# Meeting an Arginine on a Strand: A Nanobody Against a LuxR Family Regulator

The most distinctive feature of this site is an arginine on a β strand, with an alanine, a tyrosine and more arginines close by. Most of this patch is positively charged, but a glutamate and an aspartate break the pattern. The target is a bacterial LuxR family transcriptional regulator, and the chain shown may be only one domain of it. The binder is a nanobody.

Everything said here about binding, structures and outcomes alike, was computed, not measured.

Target sequence: MKALLGTLLLAAAVPAAAGPAPASPLLGSWSVDLTRLPIPPEARPKSVTITYSDAGAGKWRADVVVMRPDGSKDHAESVYPLDGTSVPVTGNFEADTTAARLPEANVMIMALAKGGIPASTRIYAVAPDGKTMTETAVYFRDGQPVMRTNYFTRVK

Starting nanobody: QVQLQESGGGSVQAGGSLKLSCAASGRTSRILLMGWFRQAPGQDREFVATISPGLYIDYADSVKGRFTISRDNAKNTGYLQMNSLKPEDTAVYYCAASRLHHTQKEEKFAYWGQGTQVTVSS

In silico complex, binder last:
Amino acid sequence: MKALLGTLLLAAAVPAAAGPAPASPLLGSWSVDLTRLPIPPEARPKSVTITYSDAGAGKWRADVVVMRPDGSKDHAESVYPLDGTSVPVTGNFEADTTAARLPEANVMIMALAKGGIPASTRIYAVAPDGKTMTETAVYFRDGQPVMRTNYFTRVK
Amino acid sequence: QVQLQESGGGSVQAGGSLKLSCAASGRTSRILLMGWFRQAPGQDREFVATISPGLYIDYADSVKGRFTISRDNAKNTGYLQMNSLKPEDTAVYYCAASRLHHTQKEEKFAYWGQGTQVTVSS
């Protein structure tokens, strides 16, 4: 297509902190900001860590570890393609299945269900700095939408 | 077939605290939402609090800041910590559970405990 002569913008593009394909800033480990959780401090977990990793064959693996106040841990895991195919989740009390799509490199949408009953939709978005991620949960309660956002900081 | 059993009720002076527990047994895989309702003498049963399996919490306005709901999913047990109790909190407290993830409507709760009395003296 035509060379657009005179486009001499020398602004350096800030490179994405992405490796080879399929690079996504979602990959890595994320820790929840406990101070922004909408629950009293005494009811908060000690930590929540989400790890997204490349599982090969176009699939991702998610590991969610919740450390309770008594030091015991809950661990949910799943391996899923990014085409919206529903797969099992183990160790998650909200859901026994998940499905995910990656509409943008920095945005993942997950649908969670249990026994075929929709639980929530989760939207994960990594900020341009690659260091913060939001998780917005969407569900319906008595016909009304409810949206809740949690905030994560990259650990690795 | 799900059974819910409350415990922890009793009498306290105003300003005091109590912690209620609700143990679920039977086909607990049918339980998603856990909640608490209460009924004072001569009143309709009213919503107090709910907690989803994903730990999303809702409170009635009258108890926000004073009551804390929690659950242990592995033990199929819910809890209601009641602080700064007032005489108006006097009621029979019912544990309830739903096959839905989220509701505050009493008629959407399929399973109910027998209730535990909470009495707050002035």

Residues are counted sequentially along each chain, not by an antibody numbering scheme.

## The site and the starting loops

The central arginine is the target's Arg122. In the starting model, the binder's Tyr56, in CDR2, hydrogen-bonded to it and packed against the target's Ala137, Tyr139 and Arg148. Nearby, binder Asp58 formed salt bridges with target Arg141 and Arg148. CDR3 covered the other side, where Thr103 hydrogen-bonded to target Asp142 and Lys105 lay against it. CDR1 contributed Leu32, resting on target Lys114.

Each round changed the best design so far, called the parent.

## CDR2 beside Glu94 and Arg122

Round one: here, L32I + G54L + Y56K was predicted to lower binding by a wide margin, so the parent stayed. Leu32 had touched Lys114, Gly54 had sat near target Glu94 with little contact, and Tyr56 had held Arg122. The new model placed none of the three replacements reliably. Lysine among arginines is a plausible problem, but the trio can't be separated.

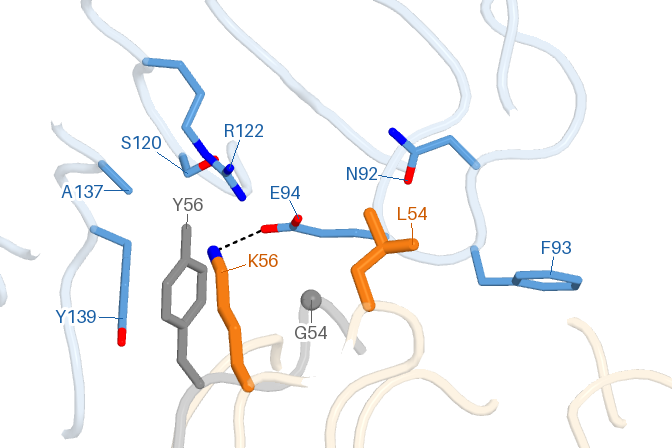
Y56K and G54L near target Glu94, Arg122 and Tyr139, with the old side chains gray, the new ones orange and the target's residues blue. Only one of the repeated predictions is pictured each time, with dashes for its possible hydrogen bonds; a bond that most other predictions lack is treated as absent in the text.

Round two: my guess, from the model, is that G54D weakened binding, and the parent was kept. The new CDR2 aspartate formed a salt bridge with Arg122 but also sat near Glu94, which shares its negative charge. The pose shifted: Tyr56 lost its hydrogen bond to Arg122, and both Ile57 and Asp58 lost their bonds to Arg148. His101 gained one to Glu94. Repulsion from Glu94 may have contributed to the drop.

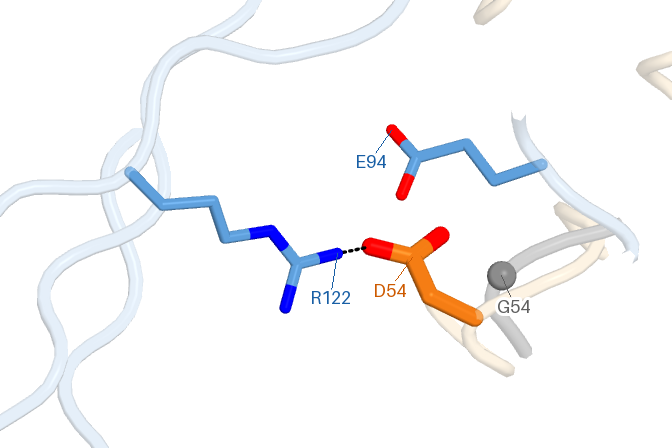
G54D beside target Glu94 and Arg122.

Round three, annotated: G54D + I57T + K105A, probably a much worse binder. The parent remained. Asp54 now bridged to both Arg122 and Arg148, still close to Glu94. Thr57 lost the backbone hydrogen bond Ile57 had made to Arg148, and Ala105 left little of the CDR3 lysine's contact with Asp142. Tyr56 also lost its contacts with Arg122, Ala137 and Tyr139. Removing a positive charge beside Asp142 probably didn't help, though the three effects are tangled.

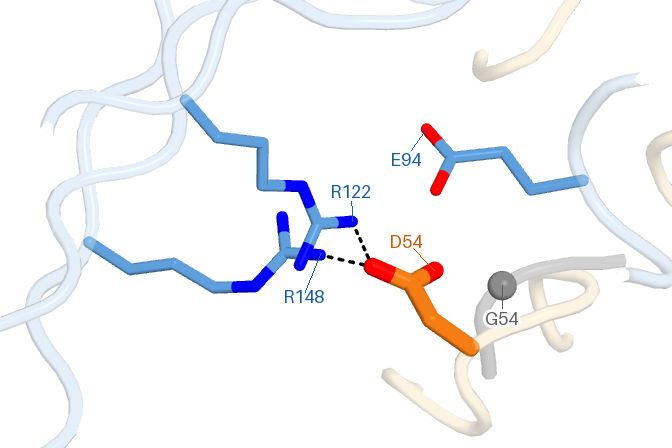
G54D, from the triple change, with target Glu94, Arg122 and Arg148.

## CDR3 beside Arg141 and Asp142

Round four: in silico, Q104R should raise affinity for the target, and it became the new parent. Gln104, in CDR3, had packed on Arg141 while its backbone hydrogen-bonded to Asp142. Arginine kept the backbone bond but brought a second positive charge near Arg141, and Asp58 lost its salt bridge with Arg148. The listed contacts don't explain the gain. Attraction to Asp142's negative charge is one possibility.

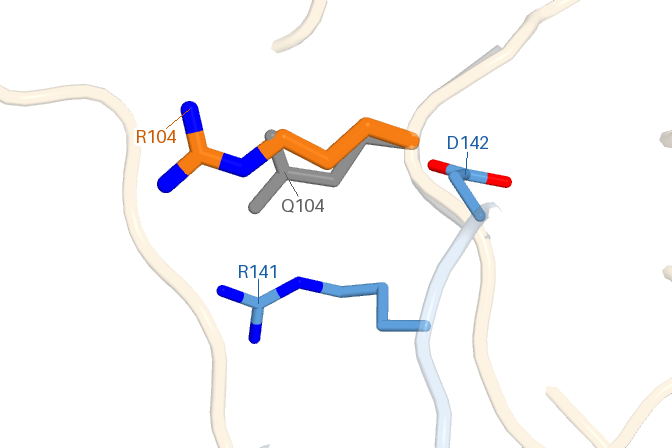
Q104R beside target Arg141 and Asp142.

## CDR2 across Tyr139 and Ala137

Round five: here, Y56I was predicted to lower binding, leaving the parent in place. Tyr56 had bonded to Arg122 and packed on Ala137 and Tyr139; isoleucine kept only Tyr139. Framework Thr68 also lost its contact with target Pro40, while His101 gained one with Ile117. Isoleucine has no aromatic ring, which probably left this surface less well covered.

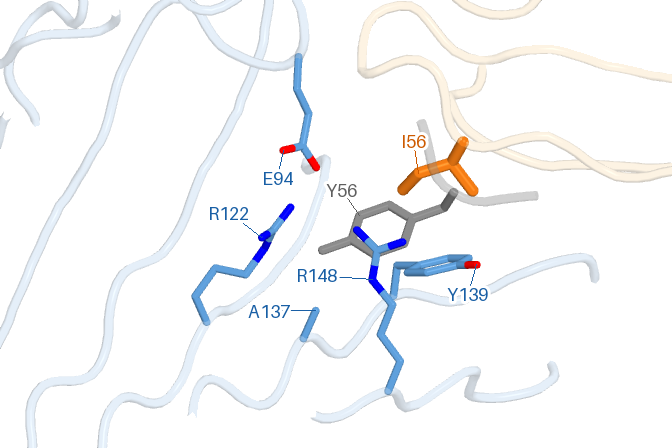
Y56I among target Arg122, Ala137, Tyr139 and Arg148.

Round six: my guess is that G54F weakened binding severely, at least in the model, so the parent was unchanged. Glycine had been only loosely near Glu94, and the phenylalanine could not be placed with confidence. This was a single change, so the predicted loss belongs to it. A large ring may simply have been too bulky here.

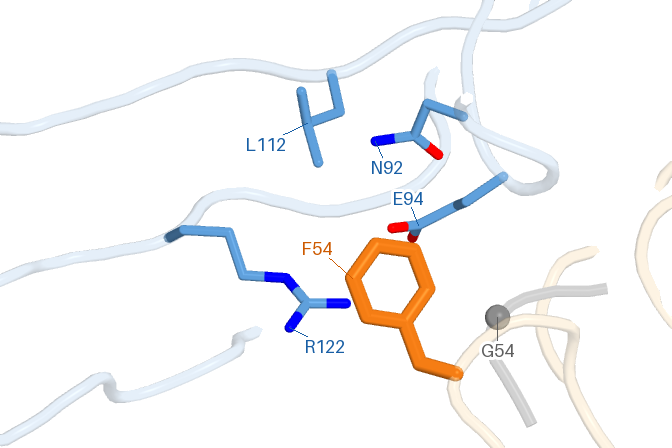
G54F near target Asn92, Glu94, Leu112 and Arg122.

Round seven, annotated: Y56L + I57V + T103N, probably a much worse binder. The parent carried on. It had Tyr56 on Arg122, Ala137 and Tyr139, Ile57 against target Ile39, and Thr103 hydrogen-bonded to Asp142. None of the replacements had a dependable position. Leucine, like isoleucine, lacks a ring at 56, but the other two changes share the blame.

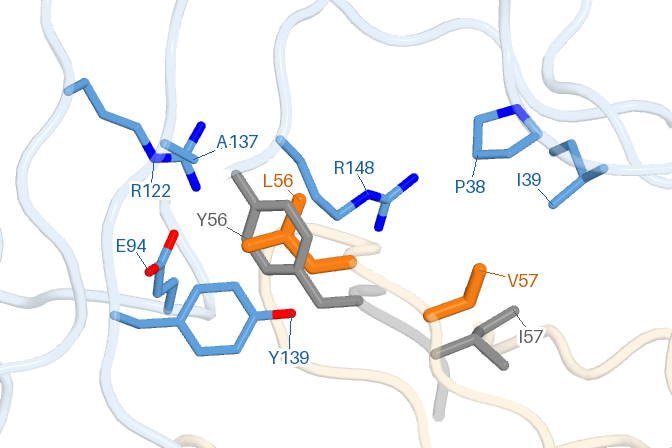
Y56L and I57V near target Ile39, Arg122, Ala137 and Tyr139.

Round eight: in silico, G54Y + Y56H + Y59L should greatly lower affinity for the target, and the parent was kept. Tyr59, also in CDR2, had only grazed Pro40, so the more substantial contacts at stake were those of Tyr56. The model settled on no reliable arrangement for the new side chains. Tyrosine at 54 is another bulky ring in glycine's place, though this trio can't prove that it was the cause.

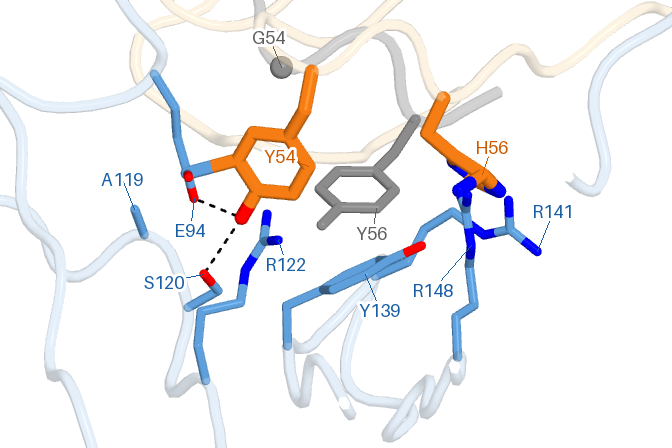
Y56H and G54Y near target Glu94, Arg122, Tyr139 and Arg148.

Round nine: here, L55F + Y56K + K105S was predicted to lower binding by a wide margin, and the parent survived. Lys56 still lay on Tyr139 but put its positive charge near Arg122. Phe55 found no lasting contact where Leu55 had brushed Ile39, and Ser105 kept only a trace of the lysine's contact with Asp142. Charge offers a reason at both ends: repulsion at 56, lost attraction at 105.

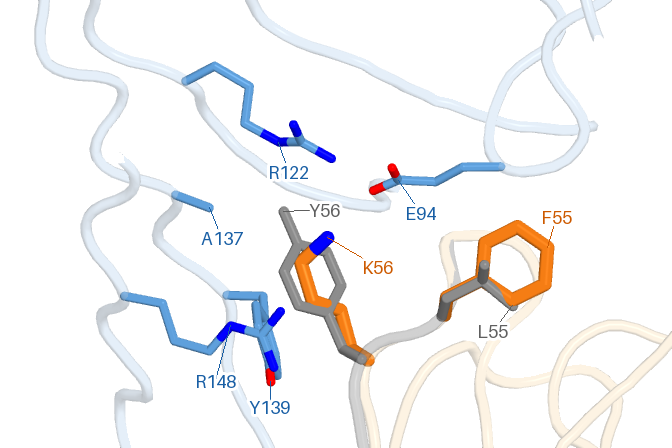
Y56K and L55F near target Arg122, Ala137, Tyr139 and Arg148.

## From Phe93 and Lys114 to Asp142

Round ten: my guess is that P53R + T103S + R104L weakened binding badly in the model, so the parent held. Pro53, in CDR2, had packed on target Phe93. Arginine did too, but reached Lys114, another positive charge. Ser103 kept the hydrogen bond to Asp142, and Leu104 packed on Arg141 with its backbone bond intact. Asp58 even regained its salt bridge with Arg148. Repulsion at Lys114 and the lost charge at 104 are both candidates.

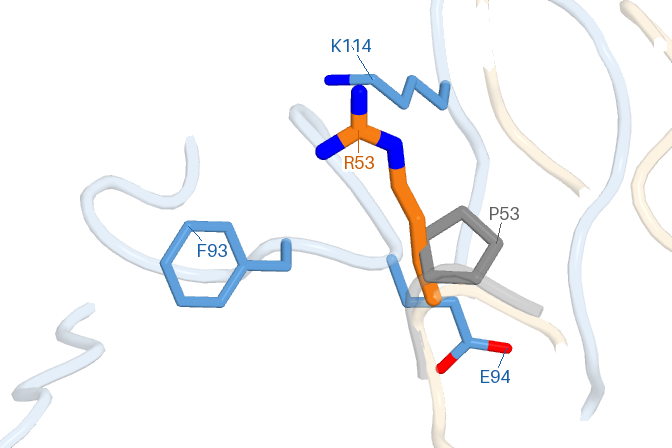
P53R beside target Phe93, Glu94 and Lys114.

Round eleven, annotated: T103K, probably a much worse binder. The parent stayed. Thr103 had hydrogen-bonded to Asp142 from CDR3, and the model gave no trustworthy position for the lysine. Since this change stood alone, the predicted damage is its own. Lysine's opposite charge to Asp142 evidently wasn't enough; its greater length may have been the difficulty.

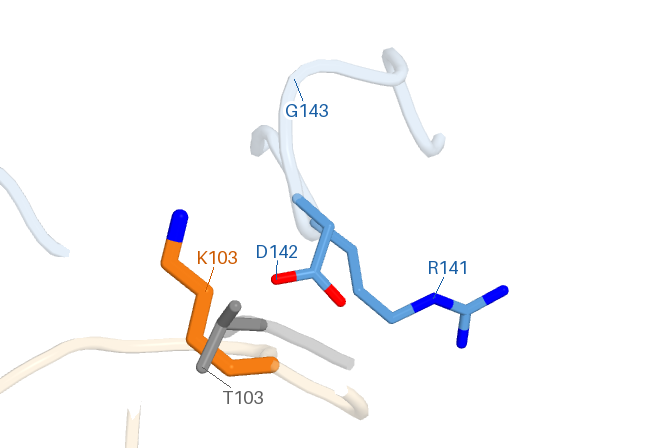
T103K beside target Arg141, Asp142 and Gly143.

## Position 56 and its neighbors

Round twelve: in silico, Y56F should raise affinity for the target, and it became the new parent. Removing tyrosine's hydroxyl cost the hydrogen bond to Arg122, yet the ring still packed on Arg122, Ala137 and Tyr139. The aromatic surface probably matters more here than the polar group.

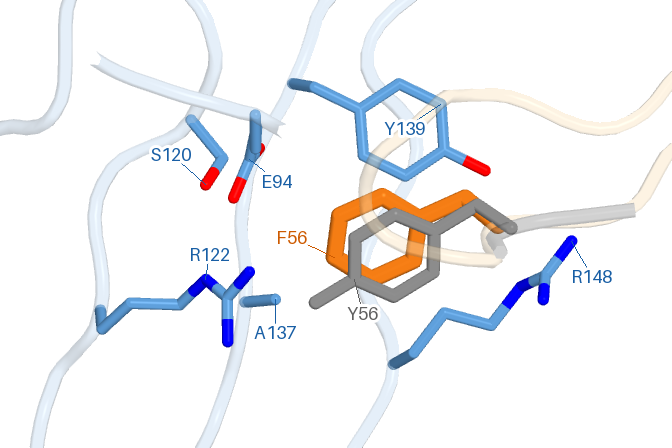
Y56F among target Arg122, Ala137, Tyr139 and Arg148.

Round thirteen: here, G54L + F56Y + L100R was predicted to lower binding by a wide margin, and the parent stayed. F56Y restored the earlier tyrosine, G54L put a larger side chain near Glu94, and L100R added a charge in CDR3 where leucine had made no steady contact. With no reliable pose, the share of each is unknown, but bulk at 54 is again a fair suspect.

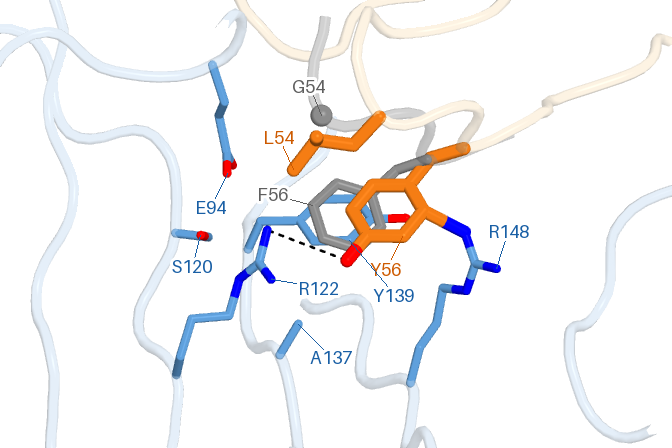
F56Y and G54L near target Glu94, Arg122, Ala137 and Tyr139.

## CDR3 and its charged surroundings

Round fourteen: my guess, from the model, is that H102D weakened binding, so the parent was kept. His102 had packed on Tyr139 and Arg141. Aspartate kept both contacts and added a hydrogen bond to Tyr139 and a salt bridge with Arg141. Elsewhere, a backbone hydrogen bond to Arg148 passed from Ile57 to Leu55. On contacts alone this looks like an improvement, so they don't explain the predicted loss.

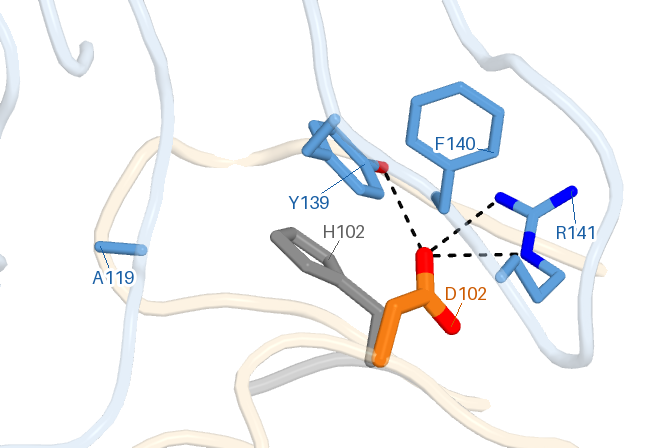
H102D near target Ala119, Tyr139, Phe140 and Arg141.

Round fifteen, annotated: P53K + D58P + H101N, probably a much worse binder. The parent was retained. It had Pro53 on Phe93, Asp58 in a salt bridge with Arg141, and His101 packed on Glu94 and Ala119. No replacement could be placed confidently. D58P removed the negative charge that had paired with Arg141, a likely but unproven contributor.

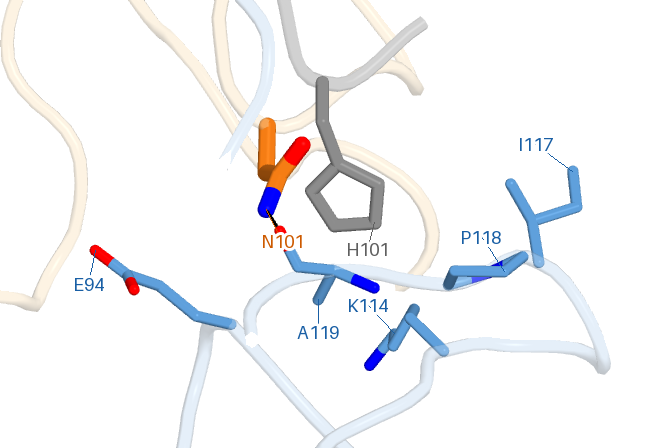
H101N near target Glu94, Lys114, Ile117 and Ala119.

Round sixteen: in silico, R104D should lower affinity for the target, and the parent remained. The backbone hydrogen bond to Asp142 survived, but the new side chain set one negative charge near another. That repulsion is a reasonable explanation, and it suits the idea that arginine at 104 benefits from Asp142.

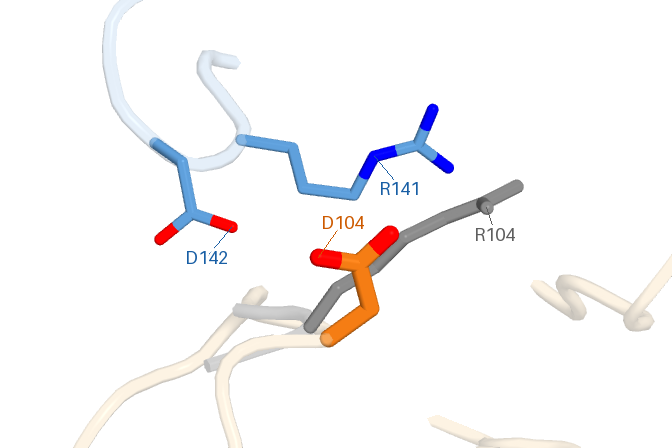
R104D beside target Arg141 and Asp142.

## Three loops around Lys114 and Glu94

Round seventeen: here, L32S + G54A + L100V was predicted to raise binding, and it became the new parent. Ser32 made less contact with Lys114 than leucine had, but neighboring Ile31 gained a backbone hydrogen bond to it. Ala54 packed on Glu94, as did Pro53. Val100 came near Ile117, and Arg99 packed on it. Alanine's small size may have suited position 54, but no round tested these changes separately.

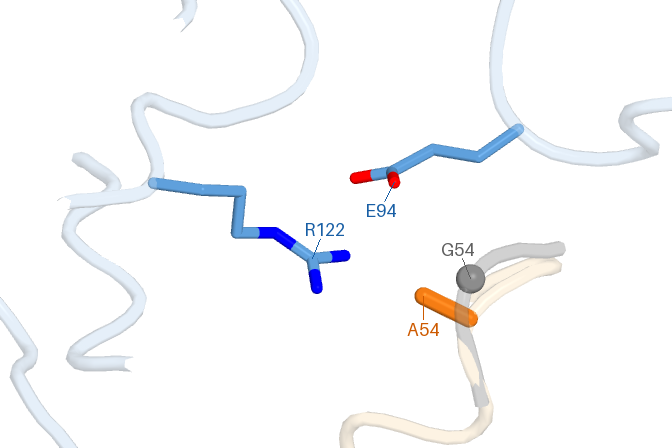
G54A near target Glu94 and Arg122.

## The whole interface

The best design carried L32S, G54A, Y56F, L100V and Q104R, and was predicted to bind far better than the starting nanobody.

Final nanobody: QVQLQESGGGSVQAGGSLKLSCAASGRTSRISLMGWFRQAPGQDREFVATISPALFIDYADSVKGRFTISRDNAKNTGYLQMNSLKPEDTAVYYCAASRVHHTRKEEKFAYWGQGTQVTVSS

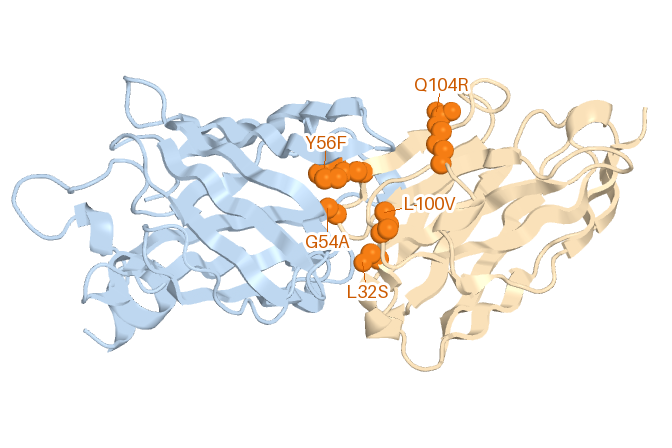
The whole complex, target pale blue and binder pale orange, with the side chains that differ from the start as orange spheres.

## What this target wants from a binder

The predictions favor a flat aromatic side chain at position 56, against Ala137, Tyr139 and the neighboring arginines. Phenylalanine beat tyrosine and isoleucine fell short, each in a single change. Lysine, leucine and histidine appeared only in losing combinations.

Position 54 should stay small. Phenylalanine and aspartate each lost alone, and leucine and tyrosine lost in company. Alanine was in a winning trio, so its own value is likely but not isolated.

In CDR3, the predictions favor arginine at 104, threonine at 103 and histidine at 102. Aspartate did worse at 104 and 102, as did lysine at 103. Keeping Lys105 near Asp142 and Asp58 near Arg141 also looks sensible, though their replacements were tested only in groups. So were the positive charges at 53, near Lys114, which are best avoided.

The broader lesson is to match charge locally. This surface is mostly positive, but Glu94 and Asp142 can make an added negative charge costly, even when it finds an arginine to pair with.